Mutations at the interface of a minibinder and a bacterial FAS1 domain-containing protein

A threonine on a helix of the target, a bacterial FAS1 domain-containing protein, lay at the heart of the modelled binding site. The site around it combined alanines, valines and leucines with charged lysines and aspartates. The starting design, a 70-residue minibinder, met this surface with its first and third helices.

Target sequence: MKKLLIATVLTLGFTLSAQAKDIVDTAVDAGSFKTLATALGAAGLVDTLKGKGPFTVFAPTDEAFAKIPKADLDALLKDKAKLTAVLTYHVVPGKVMAADVRAGKVKTVQGSELTVTTAGGVMVDNAKVIKTDIVADNGVIHVIDSVVIPK

Starting design: SEALERMYDEFFEFLDASDEIEDPEELIRLYRETKRKMRRLAREAGNKIAEYAFELFEDFFRERLRRLRQ

In silico complex, binder last:
Amino acid sequence: MKKLLIATVLTLGFTLSAQAKDIVDTAVDAGSFKTLATALGAAGLVDTLKGKGPFTVFAPTDEAFAKIPKADLDALLKDKAKLTAVLTYHVVPGKVMAADVRAGKVKTVQGSELTVTTAGGVMVDNAKVIKTDIVADNGVIHVIDSVVIPK
Amino acid sequence: SEALERMYDEFFEFLDASDEIEDPEELIRLYRETKRKMRRLAREAGNKIAEYAFELFEDFFRERLRRLRQ
Repeated sequence: MKKLLIATVLTLGFTLSAQAKDIVDTAVDAGSFKTLATALGAAGLVDTLKGKGPFTVFAPTDEAFAKIPKADLDALLKDKAKLTAVLTYHVVPGKVMAADVRAGKVKTVQGSELTVTTAGGVMVDNAKVIKTDIVADNGVIHVIDSVVIPK
Repeated sequence: SEALERMYDEFFEFLDASDEIEDPEELIRLYRETKRKMRRLAREAGNKIAEYAFELFEDFFRERLRRLRQ
């Protein structure tokens, strides 16, 4: 009997379960993006970001959202058109890993461009990238410390 | 997803109505009624996004109540 075949089957079962997470499930399961997850649901973008991608998502933490006054966040959440524009401004088509980041303009799903700077650390517009390369099945998440607003 | 959409409707109705409320006791009564509906809908939706929407609703209530009592 070949013990190697049994070990291979068990490893495949474990790794397949771990690899089944898309960007949305990855962000939701992290527990640091509760406001983002709520906002994606309110905008009707959950199924879009569970799609094939690949997507690069600049995900603001709950602390990043907390920098927004509650009255302004209230107004944003209730305005589906504006909420969709803001959320899709955090999404870049393609899989952009930290090693592939270059200073310059990057077109978002919303249509406007993020300004990327790399001197002294990676920034997208005025938001600092504080964690990179959270890989999901359909893309990658980079964590940011502020919400970015399209112009 | 129908339950989640109705949950957002209740949440946003609460936000709109609470803007017009200056009496803390009236806000608490509205909160209790909204909470009951949203909790039922969150259980029906059965996912973490609904749980997070409920947590955010609670945060908005607490902030509004705090401001009224200042």

All structures and rankings were predictions based on a model of the interface, and none was measured. In each round, a script mutated the best binder so far, called the parent, and the variant was ranked against it.

Round 1 introduced F60Q in helix 3, where the binder's Phe60 had rested against target Lys70, Leu73, Asp74 and Leu77. The variant ranked far lower and could not be placed reliably on the target. A polar amide was probably a poor substitute for a ring covering leucines.

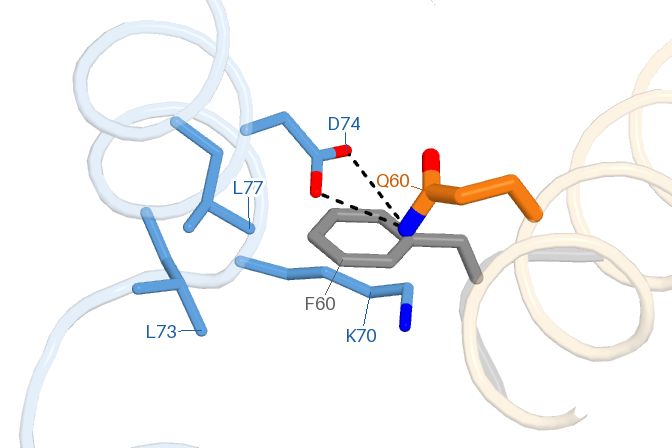
F60Q beside target Lys70, Leu73, Asp74 and Leu77, with the old side chain in gray, the new one in orange and target residues in blue. In every panel, a dashed line is a polar contact in that particular model; some don't hold up in repeat predictions, and the text doesn't count them.

Round 2 paired F12G with R67E. Phe12, in helix 1, had touched target Ala42, Leu77 and Lys78, whereas Arg67, in helix 3, had no consistent partner. The pair ranked lower, and its position on the target was uncertain. Glycine may have both removed nonpolar contact and loosened the helix, although the charge reversal could also have contributed.

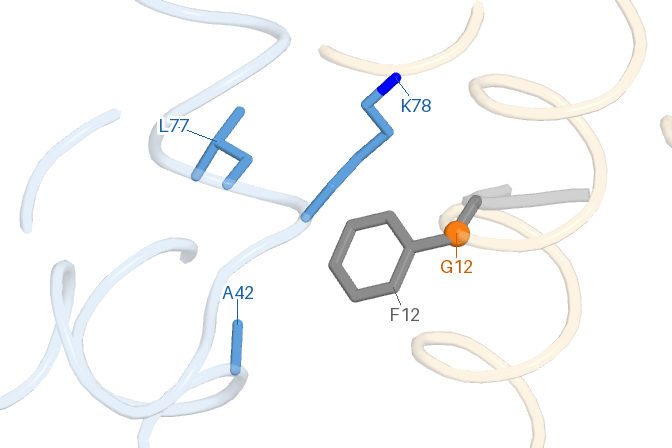
F12G near target Ala42, Leu77 and Lys78.

In round 3, helix 3 received Y52F and E55K. Tyr52 had lain against target Val28, Lys34 and Ala37 and hydrogen-bonded to the Val28 backbone, while Glu55 had formed a salt bridge with Lys34. This combination ranked far below the parent, without a dependable model of the complex. Losing the hydroxyl or placing one lysine beside another could each have been responsible.

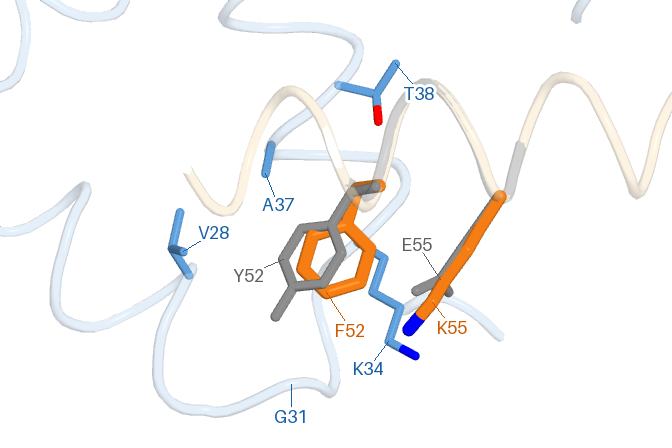
Y52F and E55K laid onto the parent's pose, with target Val28, Gly31, Lys34, Ala37 and Thr38.

Round 4 made L56Y in helix 3, where Leu56 had touched only target Thr38. The variant ranked far higher and became the parent. Tyr56 kept that contact, reached target Leu73 and Leu77, and hydrogen-bonded to Asp74. Elsewhere, binder Leu15 lost contact with target Asp74 and binder Phe60 with target Lys70, and the binder's Asp19 no longer sat near the like charge of Asp74. Tyrosine appeared to suit this mixed patch by offering a ring to the leucines and a hydroxyl to the carboxylate.

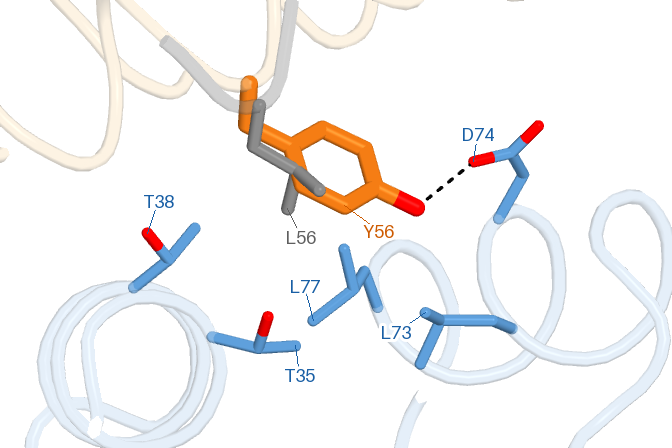
L56Y among target Thr35, Thr38, Leu73, Asp74 and Leu77.

Round 5 combined Y8L and Y52G. Tyr8, in helix 1, had covered target Thr38, Gly41 and Ala42 and hydrogen-bonded to the Thr38 backbone, and Tyr52 had occupied the patch around target Val28 and Lys34. The result ranked far lower, with no trustworthy placement. The loss of aromatic surface from both helices was a likely cause, but the mutations' shares could not be separated.

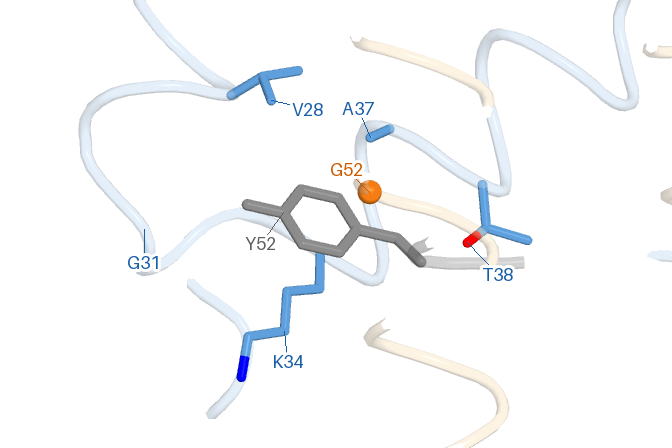
Y52G beside target Val28, Gly31, Lys34, Ala37 and Thr38.

E55K and Y56I followed in round 6, replacing the glutamate paired with target Lys34 and the tyrosine that contacted target Thr38, Leu73, Asp74 and Leu77. They ranked far lower, and the new contacts could not be established. Isoleucine lacks tyrosine's reach and hydroxyl, and Lys55 may have repelled the target's Lys34.

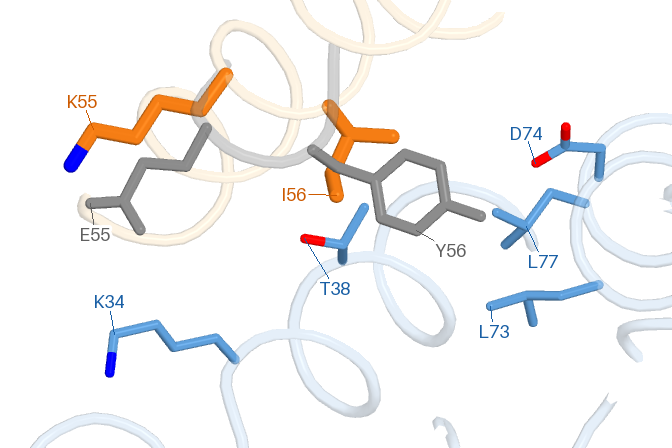
Y56I and E55K with target Lys34, Thr38, Leu73, Asp74 and Leu77.

Round 7 altered helix 1 with Y8F and F12I. Tyr8 had lain over target Thr38, Gly41 and Ala42, and Phe12 against target Ala42, Leu77 and Lys78. The variant ranked higher, so both mutations joined L56Y in the parent. Phe8 kept the same packing without the hydrogen bond to the Thr38 backbone, Ile12 only grazed the target, and binder Phe11 now met target Leu77. However, binder Asp16 lost its salt bridge to target Lys78, binder Tyr52 left target Ala37, and binder Glu5 approached the like charge of target Asp47. These mixed changes did not clearly explain the gain, and neither mutation could be credited alone.

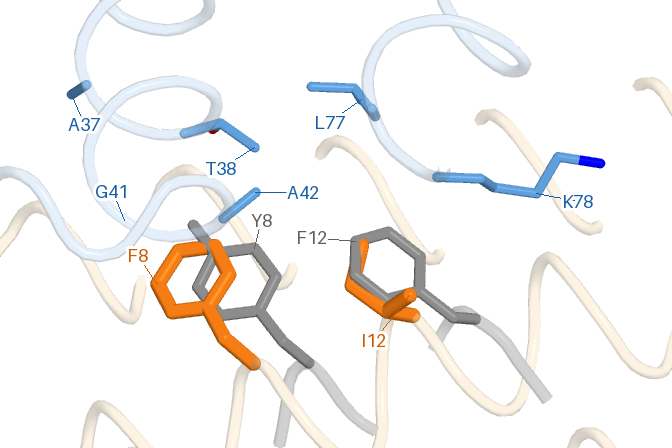
Y8F and F12I near target Ala37, Thr38, Gly41, Ala42, Leu77 and Lys78.

In round 8, Y56F removed the hydroxyl through which Tyr56 had bonded to target Asp74. The design ranked far lower. Phe56 still contacted target Thr38, Leu73 and Leu77, although binder Phe11 lost its contact with Leu77. Because the ring kept its neighbours, the hydrogen bond seemed to account for much of tyrosine's advantage.

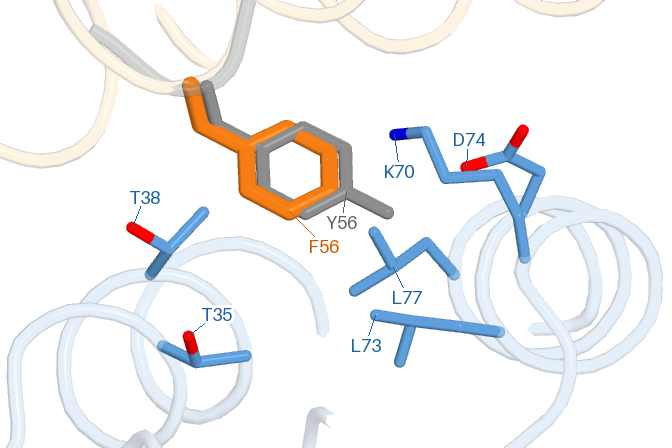
Y56F among target Thr38, Leu73, Asp74 and Leu77.

Round 9 brought together L15S in helix 1 and K48Y in helix 3. Leu15 had leaned on target Lys78, while Lys48 had touched target Val28 and formed a salt bridge with Asp29. The pair ranked far beneath the parent. Ser15 hydrogen-bonded to Lys78, and Tyr48 kept the Val28 contact but not the salt bridge. Among other shifts, binder Asp16 regained its bridge to Lys78, while binder Phe11 and Ile49 parted from target Leu77 and Val28, respectively. The new contacts apparently did not make up for the lost charge pair and packing.

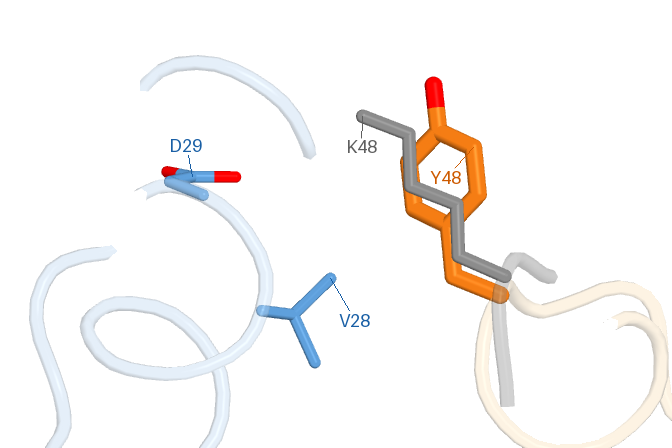
K48Y beside target Val28 and Asp29.

Round 10 tested A53V in helix 3, where Ala53 had made a backbone hydrogen bond to target Thr38. Valine ranked lower. It pressed against Thr38 without that bond, and binder Asp16 again paired with target Lys78. The branched side chain may have crowded a spot where the helices approached closely.

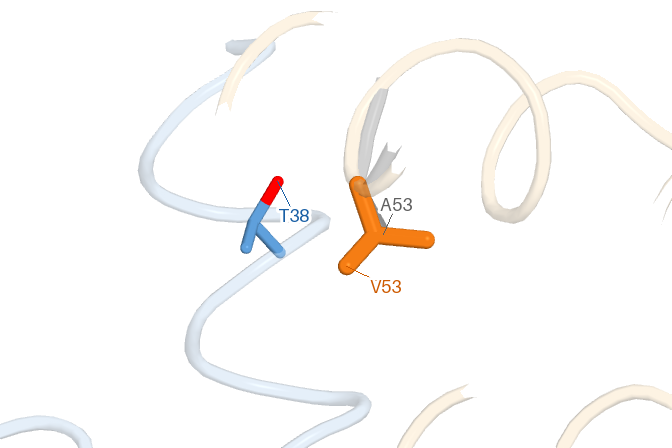
A53V next to target Thr38.

In round 11, Y52N replaced the tyrosine that lay against target Val28 and Lys34 and bonded to the Val28 backbone. The variant ranked far lower. Asn52 retained only the Lys34 contact, and binder Phe11 came away from target Leu77. Although able to donate hydrogen bonds, asparagine was probably too short to reach Val28.

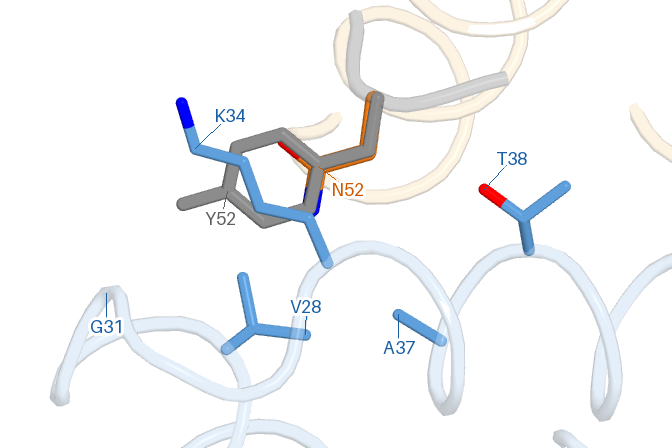
Y52N with target Val28, Gly31, Lys34, Ala37 and Thr38.

Round 12 combined I49Y and Y52M in helix 3. Ile49 had nestled among target Val28, Ala37 and Val46, next to Tyr52 on target Val28 and Lys34. This design ranked far lower, and no reliable arrangement emerged. Tyrosine may have been too bulky at position 49, and methionine offered neither a ring nor a hydroxyl at position 52.

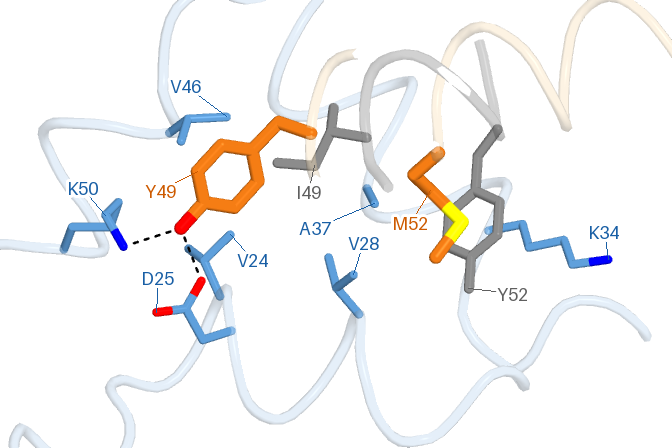
I49Y and Y52M near target Val24, Val28, Lys34, Ala37 and Val46.

Round 13 made F8N, changing the ring that covered target Thr38, Gly41 and Ala42. It ranked below the parent. Asn8 touched Gly41 and Ala42 and hydrogen-bonded to the Gly41 backbone, but lost Thr38. Glycine and alanine leave a shallow surface on a helix, which a broad ring probably covered better than a small amide.

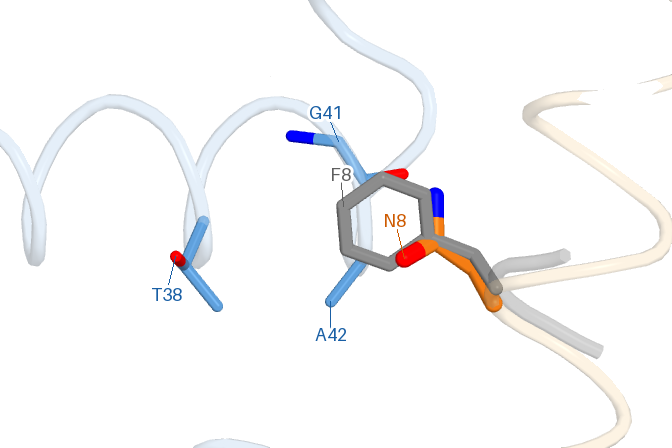
F8N over target Thr38, Gly41 and Ala42.

In round 14, I49V shortened the side chain that sat among target Val28, Ala37 and Val46. The variant ranked about level with the parent, which was retained. Val49 kept Ala37 and Val46 but lost Val28, while binder Leu4 gained contact with Val46. The patch seemed to tolerate a slightly smaller aliphatic residue.

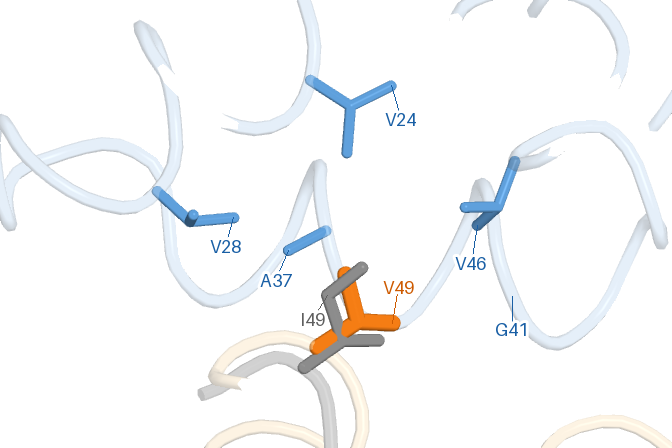
I49V among target Val24, Val28, Ala37, Gly41 and Val46.

Round 15 made I49K at the same position, facing target Val28, Ala37 and Val46. Lysine ranked far lower. It touched Val28 and Val46 and formed a salt bridge with target Asp25, but no longer met Ala37. Binder Lys48 also lost its bridge to target Asp29, and binder Phe11 its contact with target Leu77. Trading one salt bridge for another probably did little to offset the cost of a charged residue on a nonpolar patch.

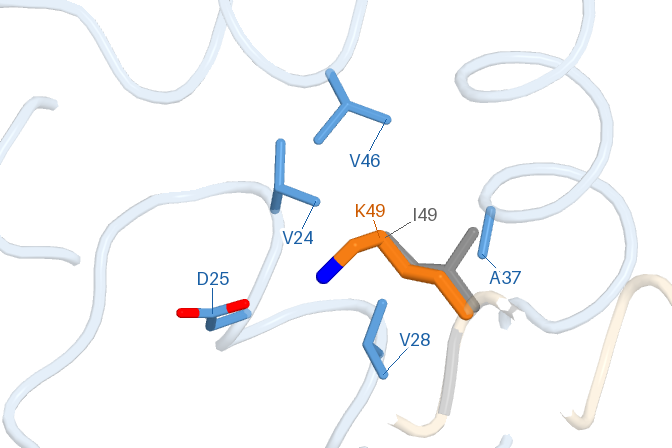
I49K with target Val24, Asp25, Val28, Ala37 and Val46.

Y52R, in round 16, put arginine in place of the tyrosine that contacted target Val28 and Lys34. The design ranked far lower, and its placement was unresolved. A flexible cation probably could not reproduce the ring's fit, and the target's Lys34 may have repelled it.

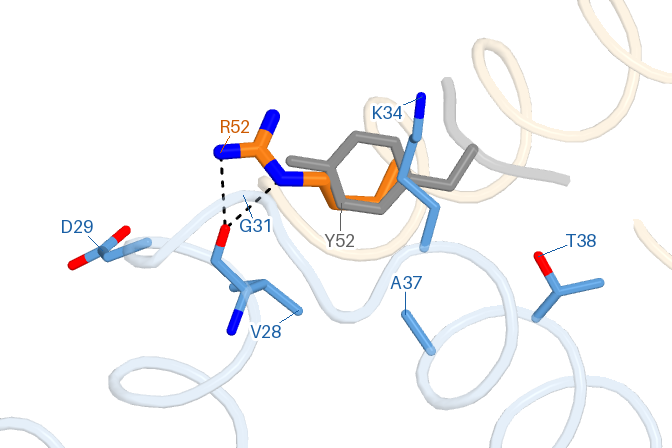
Y52R beside target Val28, Asp29, Gly31, Lys34, Ala37 and Thr38.

Round 17 paired Y56F with F60I. Both original residues had engaged target Asp74, Tyr56 by a hydrogen bond and Phe60 by packing. Together the mutations ranked far lower. Phe56 stayed against target Thr38, Leu73 and Leu77, Ile60 scarcely reached Asp74, and binder Phe11 lost Leu77. Binder Arg64 formed a salt bridge with Asp74, which apparently could not replace what was lost. Round 8 suggested that the missing hydroxyl alone could explain a large drop.

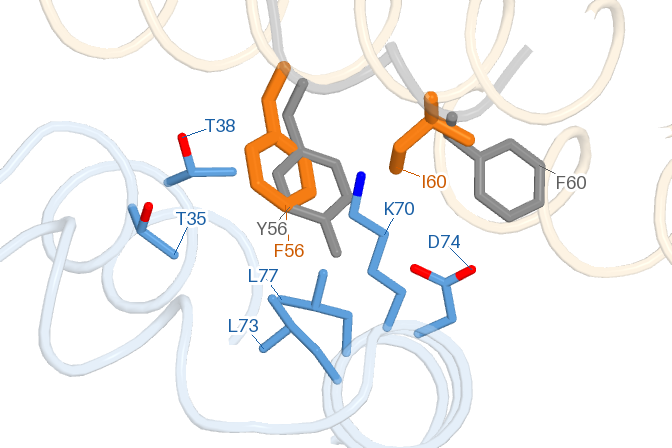
Y56F and F60I near target Thr38, Lys70, Leu73, Asp74 and Leu77.

Round 18 introduced K48L and Y56R. Lys48 had contacted target Val28 and Asp29, and Tyr56 had spanned target Thr38, Leu73, Asp74 and Leu77. The variant ranked far below the parent, with a model too uncertain to show contacts. Leucine could not form the Asp29 salt bridge, and arginine, though complementary in charge to Asp74, may have suited the target's leucines poorly.

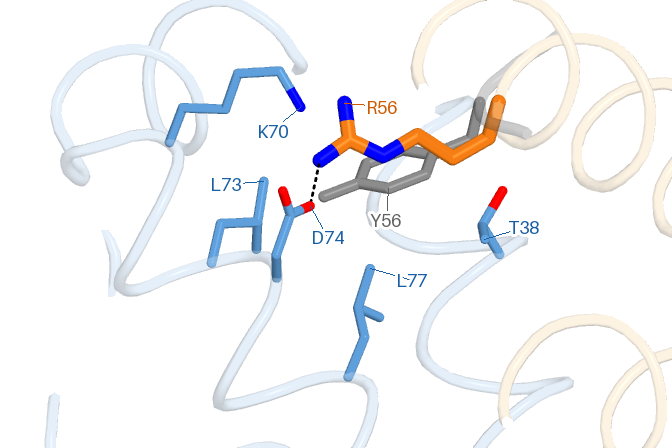
Y56R among target Thr38, Lys70, Leu73, Asp74 and Leu77.

Round 19 combined D19N and Y56E. Asp19, in helix 1, had formed a salt bridge with target Lys78, while Tyr56 had bonded to target Asp74 and lain against Thr38, Leu73 and Leu77. The pair ranked far lower. Asn19 only brushed Lys78, which paired with binder Asp16 instead. Glu56 touched Thr38 and hydrogen-bonded to target Thr35 but left the leucines and Asp74, and binder Phe11 also lost Leu77. A carboxylate was probably ill suited to this nonpolar and acidic patch, though its effect was not isolated.

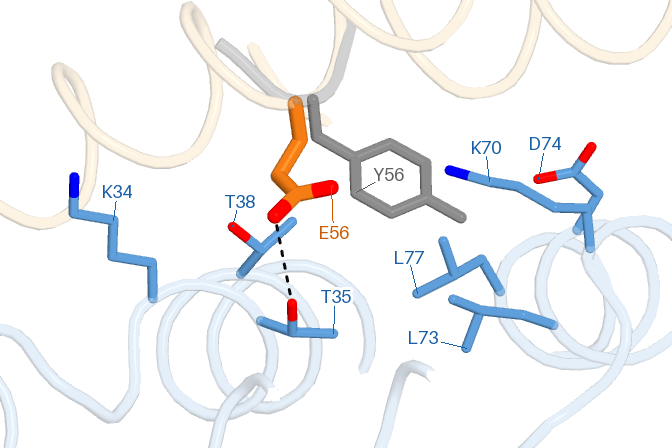
Y56E with target Thr35, Thr38, Leu73, Asp74 and Leu77.

The best design overall came from round 7 and carried Y8F, F12I and L56Y. It ranked far higher than the starting design, and its interface was predicted with confidence.

Final design: SEALERMFDEFIEFLDASDEIEDPEELIRLYRETKRKMRRLAREAGNKIAEYAFEYFEDFFRERLRRLRQ

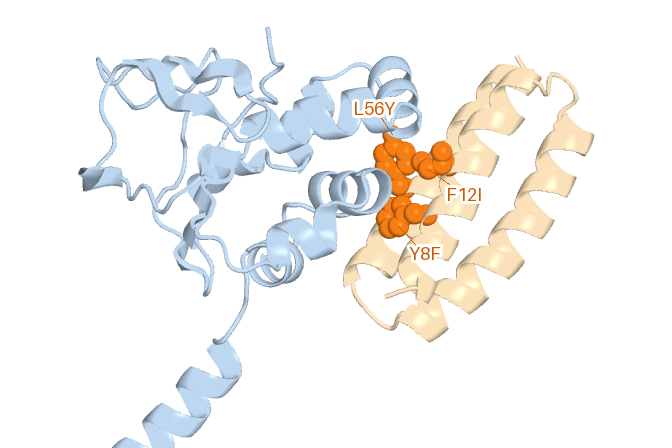
The final complex, with the target in pale blue, the binder in pale orange and the side chains changed by Y8F, F12I and L56Y as orange spheres.

Taken together, the predictions favored aromatic binder residues around the target's Thr38, with helix 3 carrying much of the interface. Position 56 did best as tyrosine, with its ring on target Leu73 and Leu77 and its hydroxyl bonded to Asp74. Position 52 also favored tyrosine, which reached the backbone of target Val28. Position 8 suited a ring over target Gly41 and Ala42, with no hydroxyl needed in the presence of Ile12. Position 49 accepted isoleucine or valine, and position 53 preferred alanine to valine. Phe60 was best retained, as were the binder's Asp19, Lys48 and Glu55 opposite target Lys78, Asp29 and Lys34, respectively, although these charged residues were only ever mutated alongside others. The predictions argued against removing the hydroxyl at position 56, exchanging the rings at 8, 52, 56 or 60 for amide or charged side chains, and placing lysine at 49, even where the replacement made a new hydrogen bond or salt bridge.